Biochemist: What surface does the binder cover on this HIT-like protein from Desulfovibrionales? These are the sequences.

Target: MPIADSECIFCKIVAGEIPCAKVFESDTVLAFLDIAPVHPGHALVLPKDHHPTLMDIPPALGNDLFKALSAVGGAVMEATGADGLNLMQNNYEAAGQLVHHAHFHLIPRFADDGLKLWAQSSYETPDHMQKLAATIAGLLK

Starting 84-residue minibinder: SNLFSENLSPEEIQKQFDNFVDLIKKLGKKNKLEEAGYTMAHAAVFFAGLGKKEPVAELFKILGKNMTKEERKELLEEIIKLIQ

Folding the sequences together gives this model.
Amino acid sequence: MPIADSECIFCKIVAGEIPCAKVFESDTVLAFLDIAPVHPGHALVLPKDHHPTLMDIPPALGNDLFKALSAVGGAVMEATGADGLNLMQNNYEAAGQLVHHAHFHLIPRFADDGLKLWAQSSYETPDHMQKLAATIAGLLK
Amino acid sequence: SNLFSENLSPEEIQKQFDNFVDLIKKLGKKNKLEEAGYTMAHAAVFFAGLGKKEPVAELFKILGKNMTKEERKELLEEIIKLIQ
Repeated sequence: MPIADSECIFCKIVAGEIPCAKVFESDTVLAFLDIAPVHPGHALVLPKDHHPTLMDIPPALGNDLFKALSAVGGAVMEATGADGLNLMQNNYEAAGQLVHHAHFHLIPRFADDGLKLWAQSSYETPDHMQKLAATIAGLLK
Repeated sequence: SNLFSENLSPEEIQKQFDNFVDLIKKLGKKNKLEEAGYTMAHAAVFFAGLGKKEPVAELFKILGKNMTKEERKELLEEIIKLIQ
């Protein structure tokens, strides 16, 4: 049984109830162009089932998603003449997620496009970094 | 469906509008302003591709029926950011 949320625009797009500029479709994955692109050719790749975040996506979809991301990414770069490509997936409002259906951005980039990535920070001590790594590793079971 | 199909029948266009109305009503009832803003921007791109602005104005009116003036202002600001 497909997982859908009646309040989610991406679920409506998957169902064919709201139109999109589709570029790829399989049994489990849909890809279409972003209506507010960073650059023309900016694509969204998403599981058809409604999973709000990356952490909600069943691992069984991983192969299907990766195949779609790789194929669509290559096609986006060829069609746009891009010099590079960002793969970005945002979870929760703090990271810029507007639609709470997990989706992966494929963003064509150009050498002179002037866009910058996030500013970097640092650890106060090597002990802080090592303790945090141990904490994260301990939470993974 | 493609967003910019110029060969849609009046019936197909009406069905797409009705689908946007249904979703907009649900988002408005749940006060999901950011997702409503994205939906409105998506509708604006779709109907602009058909040469039409009236459907988007009607959707905004429907969405705003259950919103405060502050919420309507926030929604409009979000839509503008998305289509700039």

Structural biologist: It covers the target's short helix carrying Ile9, Phe10 and Ile13, the flanking loops with Glu7, Ile18 and Pro19, and further loops bearing Ile35, Leu98 and Val99. Every structure and outcome here is computed, and no binding has been measured.

Biochemist: Taking the starting binder as the parent, would p.Lys26Arg strengthen its grip?

Structural biologist: No, predicted binding stays roughly where it was. In the binder's first helix, Lys26 rests against target Ser6, near the like-charged target Lys12. Arginine adds a hydrogen bond to that serine without apparent benefit, so the parent stays.

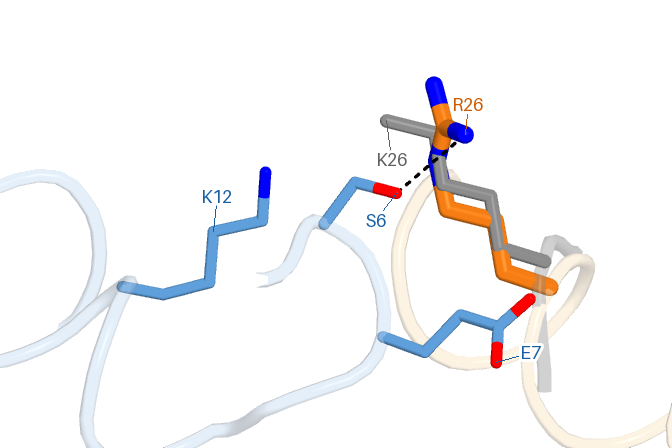
The p.Lys26Arg site with target Ser6, Glu7 and Lys12, showing the old side chain in gray, the new in orange and target residues in blue. Each close-up shows one of several predicted models, with close polar atoms joined by dashes; the text counts only contacts that most of the models share.

Biochemist: Is p.Asp22Glu/p.Lys32His a stronger binder, a weaker one, or no change?

Structural biologist: A weaker binder, by prediction. Histidine gives up the salt bridge from the binder's loop residue Lys32 to target Glu7. Binder Asp22 has no steady contact, while the longer glutamate approaches target Glu17, another negative charge. Either could hurt.

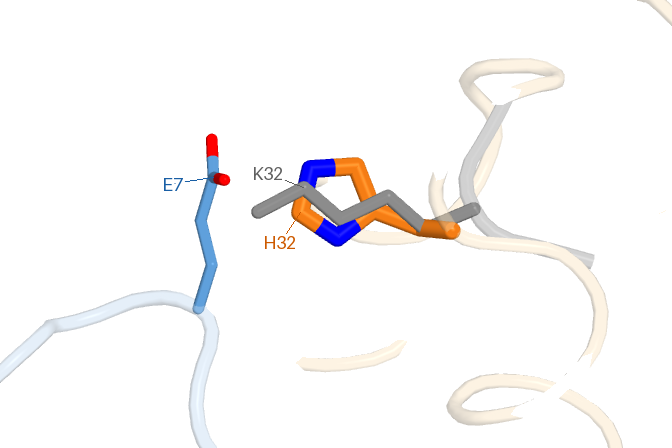
The p.Lys32His site with target Glu7.

Biochemist: Should I expect p.Gln16Met/p.Asp22Asn to boost binding?

Structural biologist: No, expect no change. Methionine, in the first helix, lies against target Pro19 as glutamine does, and binder position 22 still has no steady partner. Peripheral contacts with target Ser6, Glu93 and Val99 disappear at no evident net cost.

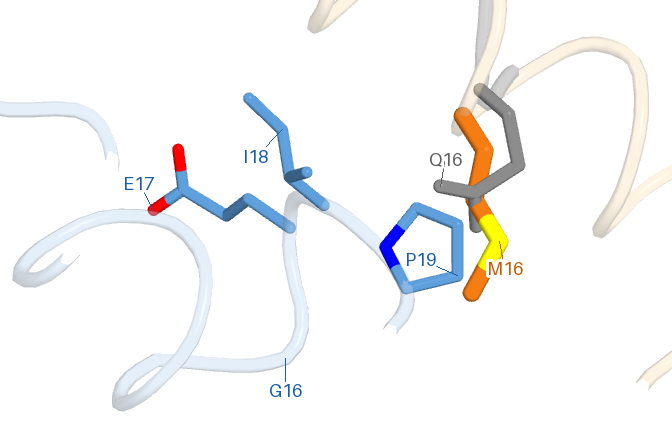
The p.Gln16Met site with target Gly16, Glu17, Ile18 and Pro19.

Biochemist: Does p.Gln16Ile favour or disfavour binding?

Structural biologist: It favours binding in the model and becomes the parent. Isoleucine keeps the contact with target Pro19, although binder Phe20 loses its own, and binder Lys26 gains target Glu7. A compact, branched hydrocarbon may suit the proline ring better than a long, flexible side chain.

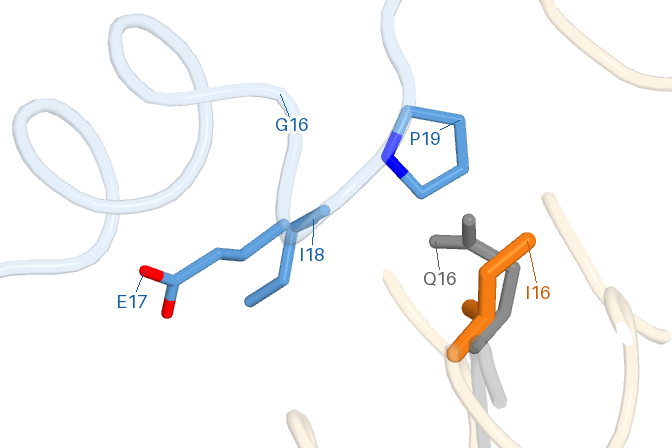
The p.Gln16Ile site with target Gly16, Glu17, Ile18 and Pro19.

Biochemist: Does p.Glu35Phe/p.Tyr38Phe improve affinity?

Structural biologist: No, predicted affinity drops sharply. In the second helix, Phe38 keeps tyrosine's hydrophobic partners, and Phe35 reaches target Ile9 as well as Val99. But binder Leu27, Lys30 and Lys32 lose contacts with target Glu7, including the Lys32 salt bridge. The new ring at 35 may crowd that edge, though the missing hydroxyl could also matter.

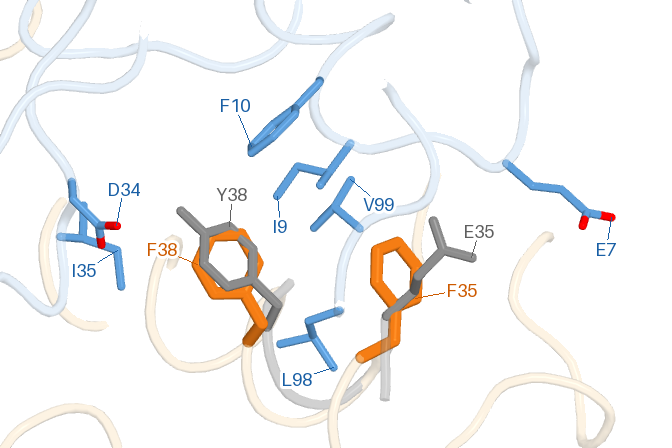
The p.Glu35Phe/p.Tyr38Phe sites with target Glu7, Ile9, Phe10, Ile35 and Val99.

Biochemist: Which way does p.Leu27Val/p.Leu82Trp shift affinity?

Structural biologist: Downward, the model suggests. Shortening Leu27 in the first helix leaves it only grazing target Glu7. In the fourth helix, Leu82 just brushes target Ala36, whereas tryptophan settles against both Ala36 and Leu98. That added surface does not rescue the pair.

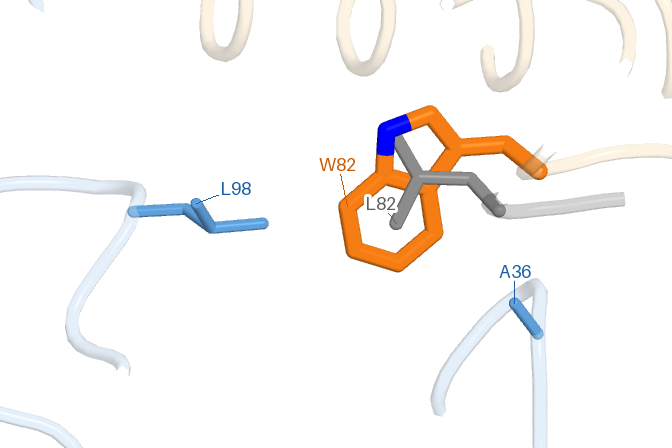
The p.Leu82Trp site with target Ala36 and Leu98.

Biochemist: Would p.Asn19Trp/p.His42Val tighten the grip?

Structural biologist: No, the predicted grip is much weaker. Binder Asn19 and His42 hydrogen-bond to the backbone of target Glu17 and Pro19, respectively, and both bonds go. The binder shifts, with tryptophan bonding to the backbone of target Ser6 and lying against Cys8, Ile9, Lys12 and Ile18. The original bonds probably help hold the two helices in register.

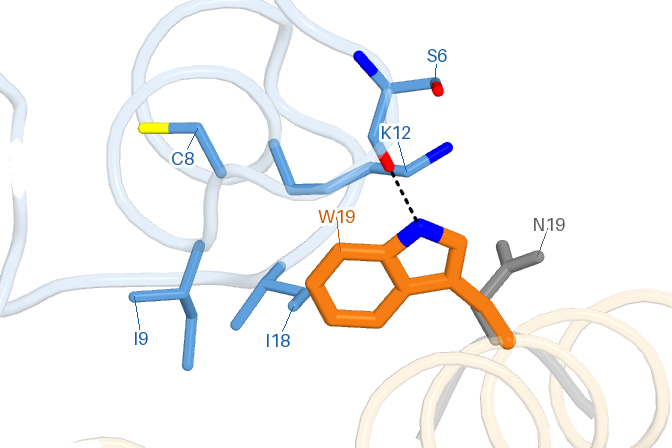
The p.Asn19Trp site with target Ser6, Cys8, Ile9, Lys12 and Ile18, the old binder overlaid on the new pose.

Biochemist: How would you class p.Ile16Glu: stronger, weaker or unchanged?

Structural biologist: Much weaker, as modelled. Isoleucine sits against target Pro19, while glutamate only skims the target loop from Gly16 to Pro19. A carboxylate is probably a poor cover for a nonpolar ring, particularly near the acidic target Glu17.

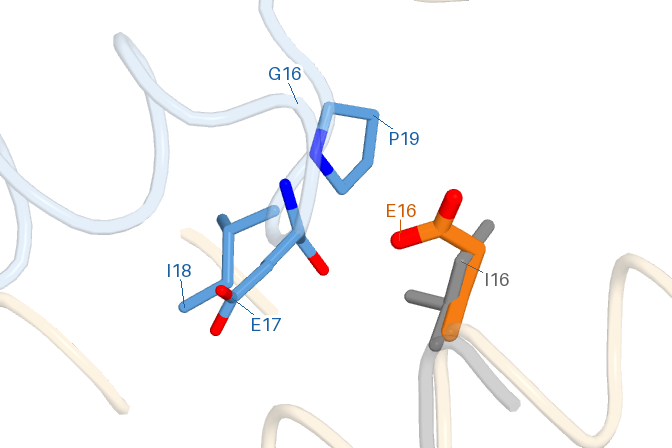
The p.Ile16Glu site with target Gly16, Glu17, Ile18 and Pro19.

Biochemist: Is a boost likely from p.Phe20Tyr/p.Glu34Leu?

Structural biologist: No, expect about the same binding. Tyrosine keeps phenylalanine's contact with target Ile18. Leucine, early in the second helix, still meets target Glu93 and Leu98 and removes the like-charge pairing with Glu93. That repulsion may cost little at an edge reached by water.

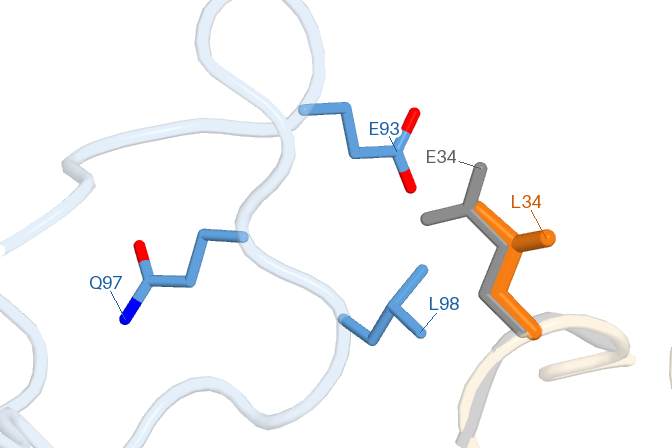
The p.Glu34Leu site with target Glu93, Gln97 and Leu98.

Biochemist: What does p.Leu27Lys/p.Phe46Leu do for binding?

Structural biologist: It strongly disfavours binding in the prediction. Lysine trades leucine's packing for a hydrogen bond to the backbone of target Glu7, and binder Lys30 loses its salt bridge there. Leu46, in the second helix, still touches target Pro19, but may cover it less well than an aromatic face.

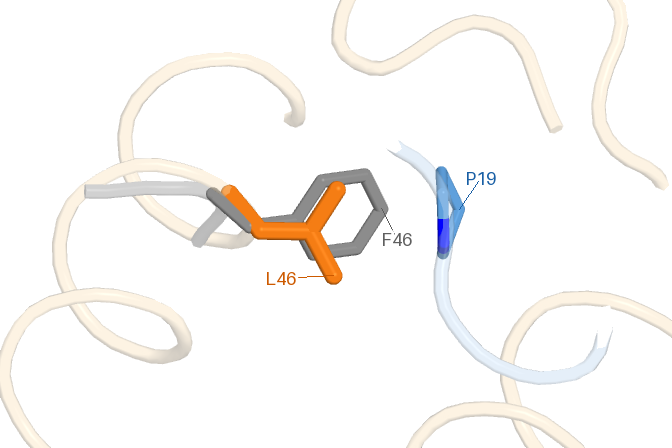
The p.Phe46Leu site with target Pro19.

Biochemist: Is affinity better with p.Lys26Phe/p.Glu35Gln?

Structural biologist: No, computed affinity falls steeply. In the parent, Lys26 lies against target Ser6 and Glu7, and Glu35 against target Val99. The variant cannot be placed on the target with confidence, so its contacts offer no trustworthy explanation.

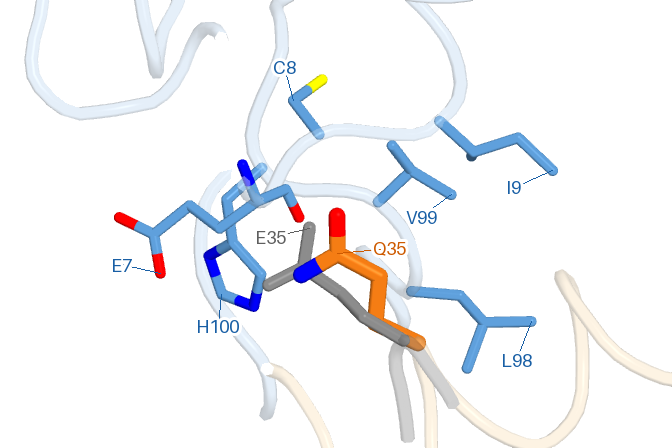
The p.Glu35Gln site with target Glu7, Ile9, Leu98 and Val99.

Biochemist: In which direction does p.Leu3Gln/p.His42Tyr move affinity?

Structural biologist: Upward, by prediction, and this is the new parent. Tyrosine keeps histidine's contacts with target Ile9 and Ile35 and the hydrogen bond to the Pro19 backbone, while extending to target Ile13 and Ile18. Position 3, in the binder's opening loop, makes only glancing contact either way. Filling the isoleucine patch is a plausible cause, though the mutations are not separated.

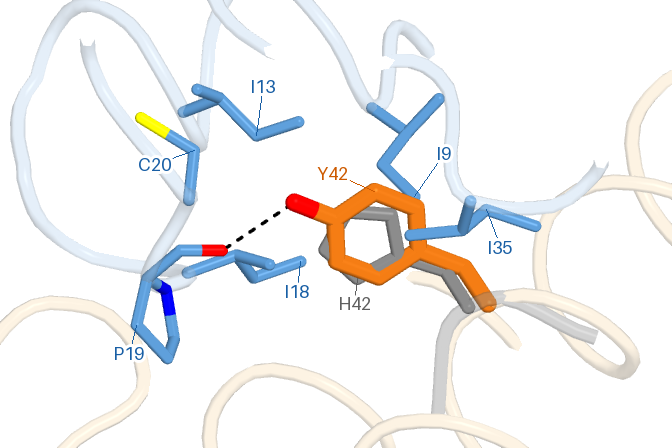
The p.His42Tyr site with target Ile9, Ile13, Ile18, Pro19 and Ile35.

Biochemist: Would p.Asn19Arg/p.Glu78Asp strengthen binding?

Structural biologist: No, modelled binding holds about level, and the parent stays. Arginine preserves asparagine's hydrogen bond to the backbone of target Glu17, which may matter more than side-chain length. Position 78, in the binder's fourth helix, has no steady target contact before or after.

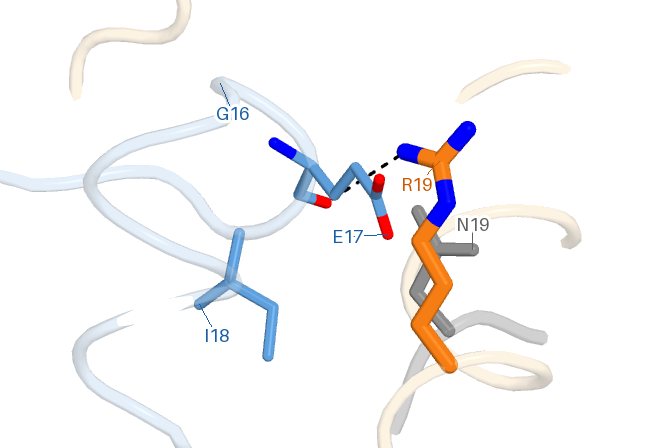
The p.Asn19Arg site with target Gly16, Glu17 and Ile18.

Biochemist: Where does p.Phe20Ile/p.Phe46Leu fall: stronger, weaker or no change?

Structural biologist: Far weaker, in the prediction. The smaller side chains still reach target Ile18 and Pro19, respectively, but probably fill the space around them less fully. Both trials containing Leu46 fare badly, which casts suspicion on it without isolating it.

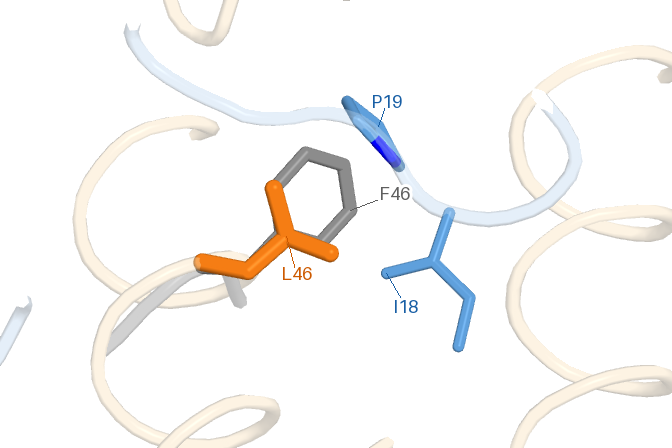
The p.Phe46Leu site with target Ile18 and Pro19.

Biochemist: Should p.Leu23Phe boost binding?

Structural biologist: No, expect a decline. Leu23, in the first helix, fits against target Glu7 and Ile9. Phenylalanine adds target Cys8, Lys12 and Ile18, yet the parent's salt bridge from binder Asp22 to target Lys12 is lost. The ring may be too bulky here.

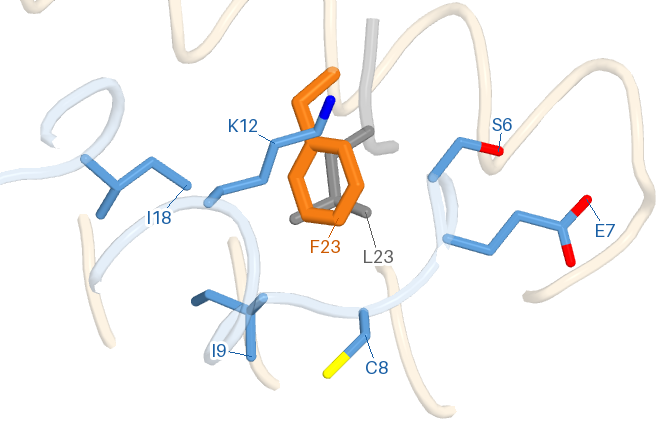
The p.Leu23Phe site with target Glu7, Cys8, Ile9, Lys12 and Ile18.

Biochemist: Is p.Lys26Ser/p.Glu35Leu favourable or unfavourable?

Structural biologist: Unfavourable, as computed. Serine keeps target Glu7 but loses Ser6, and leucine moves from target Val99 to Leu98. Binder Leu27 and Lys32 also lose their hold on target Glu7, so a loosened edge is again a possible cause.

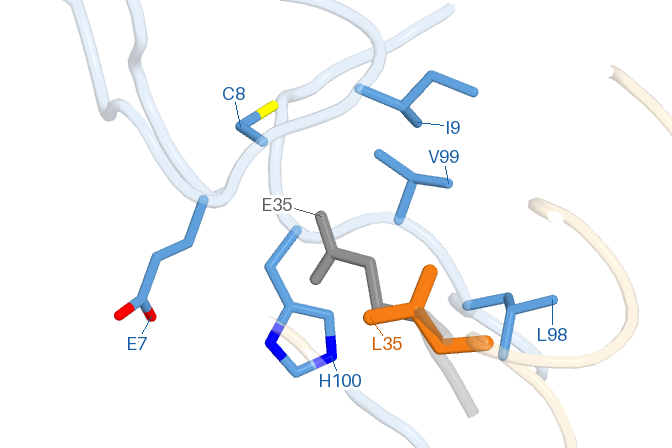
The p.Glu35Leu site with target Glu7, Ile9, Leu98 and Val99.

Biochemist: Does p.Lys29Glu/p.Ala41Lys raise affinity?

Structural biologist: Yes, predicted affinity improves, and this becomes the parent. Binder position 29 has no steady target contact, and position 41 only brushes target Ile35, before and after. Elsewhere, binder Asn19 gains target Ile18 and binder Glu35 gains target Leu98, while other contacts go. None of this clearly explains the improvement.

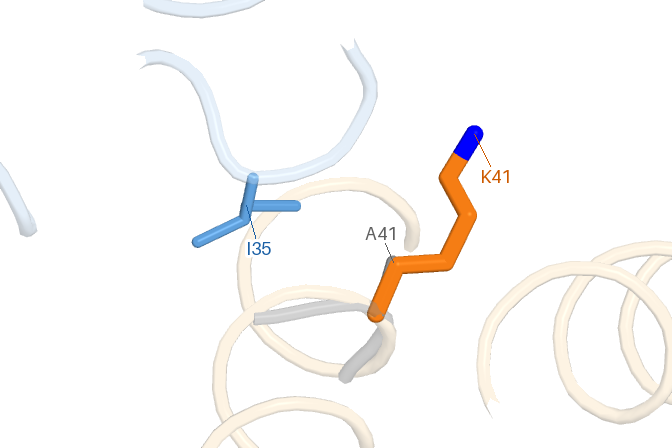
The p.Ala41Lys site with target Ile35.

Biochemist: Which way does affinity go with p.Ser1Asn/p.Leu23Phe?

Structural biologist: Likely downward. The binder's first residue hardly reaches target Lys22 in either form. Phe23 adds target Ile18 to leucine's partners, while binder Asn19 loses it. This agrees with the decline for phenylalanine alone and may again reflect crowding.

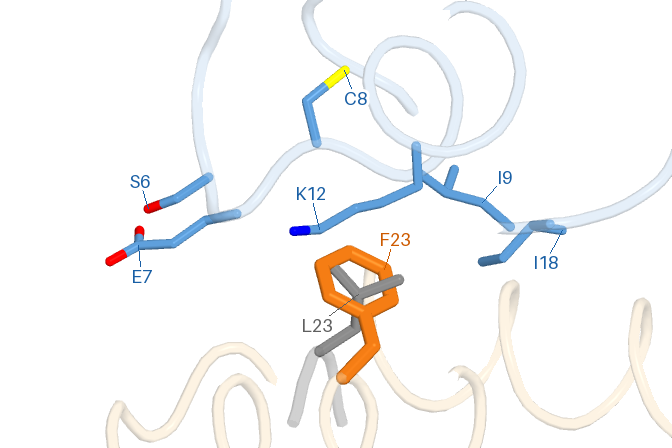
The p.Leu23Phe site with target Glu7, Cys8, Ile9, Lys12 and Ile18.

Biochemist: Would p.Asp22Gly/p.Tyr42Phe give a firmer grip?

Structural biologist: No, the predicted grip weakens. Phenylalanine keeps the target's isoleucines and adds packing against Pro19 and Cys20, but has no hydroxyl to bond to the Pro19 backbone. Glycine drops aspartate's faint contacts with target Ser6 and Lys12 and may destabilise the first helix. Either could be responsible.

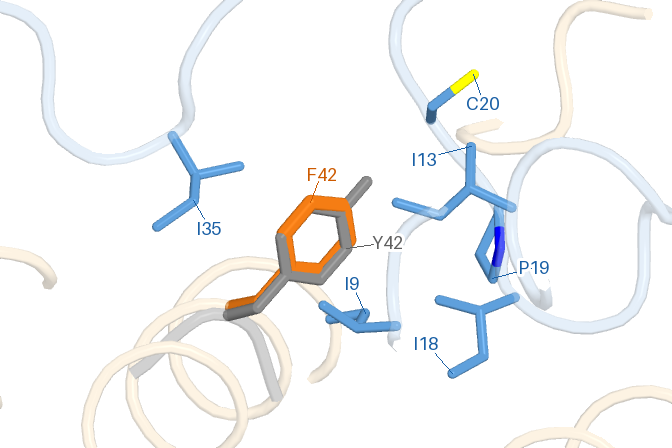
The p.Tyr42Phe site with target Ile9, Ile13, Ile18, Pro19, Cys20 and Ile35.

Biochemist: Which design comes out best overall?

Structural biologist: The one carrying p.Leu3Gln/p.Gln16Ile/p.Lys29Glu/p.Ala41Lys/p.His42Tyr. It is predicted to bind far better than the start, with a confidently modelled interface.

Its sequence is: SNQFSENLSPEEIQKIFDNFVDLIKKLGEKNKLEEAGYTMKYAAVFFAGLGKKEPVAELFKILGKNMTKEERKELLEEIIKLIQ

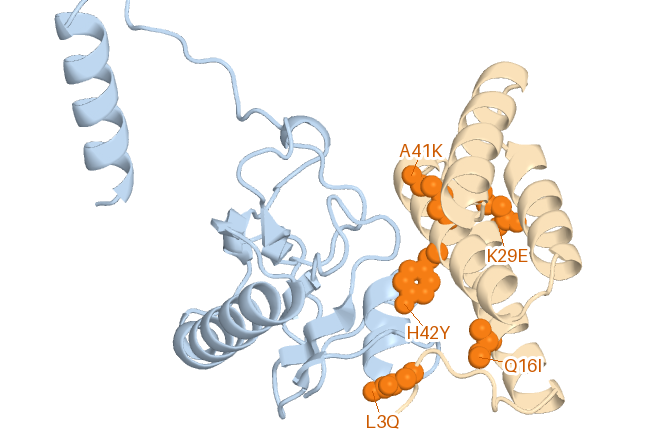
The whole final complex, with the target pale blue, the binder pale orange and side chains that differ from the start as orange spheres.

Biochemist: So what does this target want from a binder?

Structural biologist: The predictions favour nonpolar cover for its central patch, with hydrogen bonds to the neighbouring backbone. Binder Tyr42 supplies both, spanning the target's isoleucines and bonding to Pro19. Binder Tyr38 covers target Ile9, Phe10, Leu98 and Val99. Around target Ile18 and Pro19, the preference is for isoleucine at binder position 16 and, less certainly, aromatic rings at 20 and 46.

Binder position 19 seems to need a donor for the target Glu17 backbone, either asparagine or arginine. Binder Asn2 and Phe4 pair through their backbones with target Cys20, and binder Lys30 and Lys32 form salt bridges with target Glu7.

The predictions argue against glutamate at binder position 16 and phenylalanine at 23. Paired mutations also suggest caution about replacing binder Leu27 or Glu35, shrinking Phe46, or giving up the backbone hydrogen bonds or the salt bridges to target Glu7. Touching more of the target is not, by itself, enough to improve predicted binding.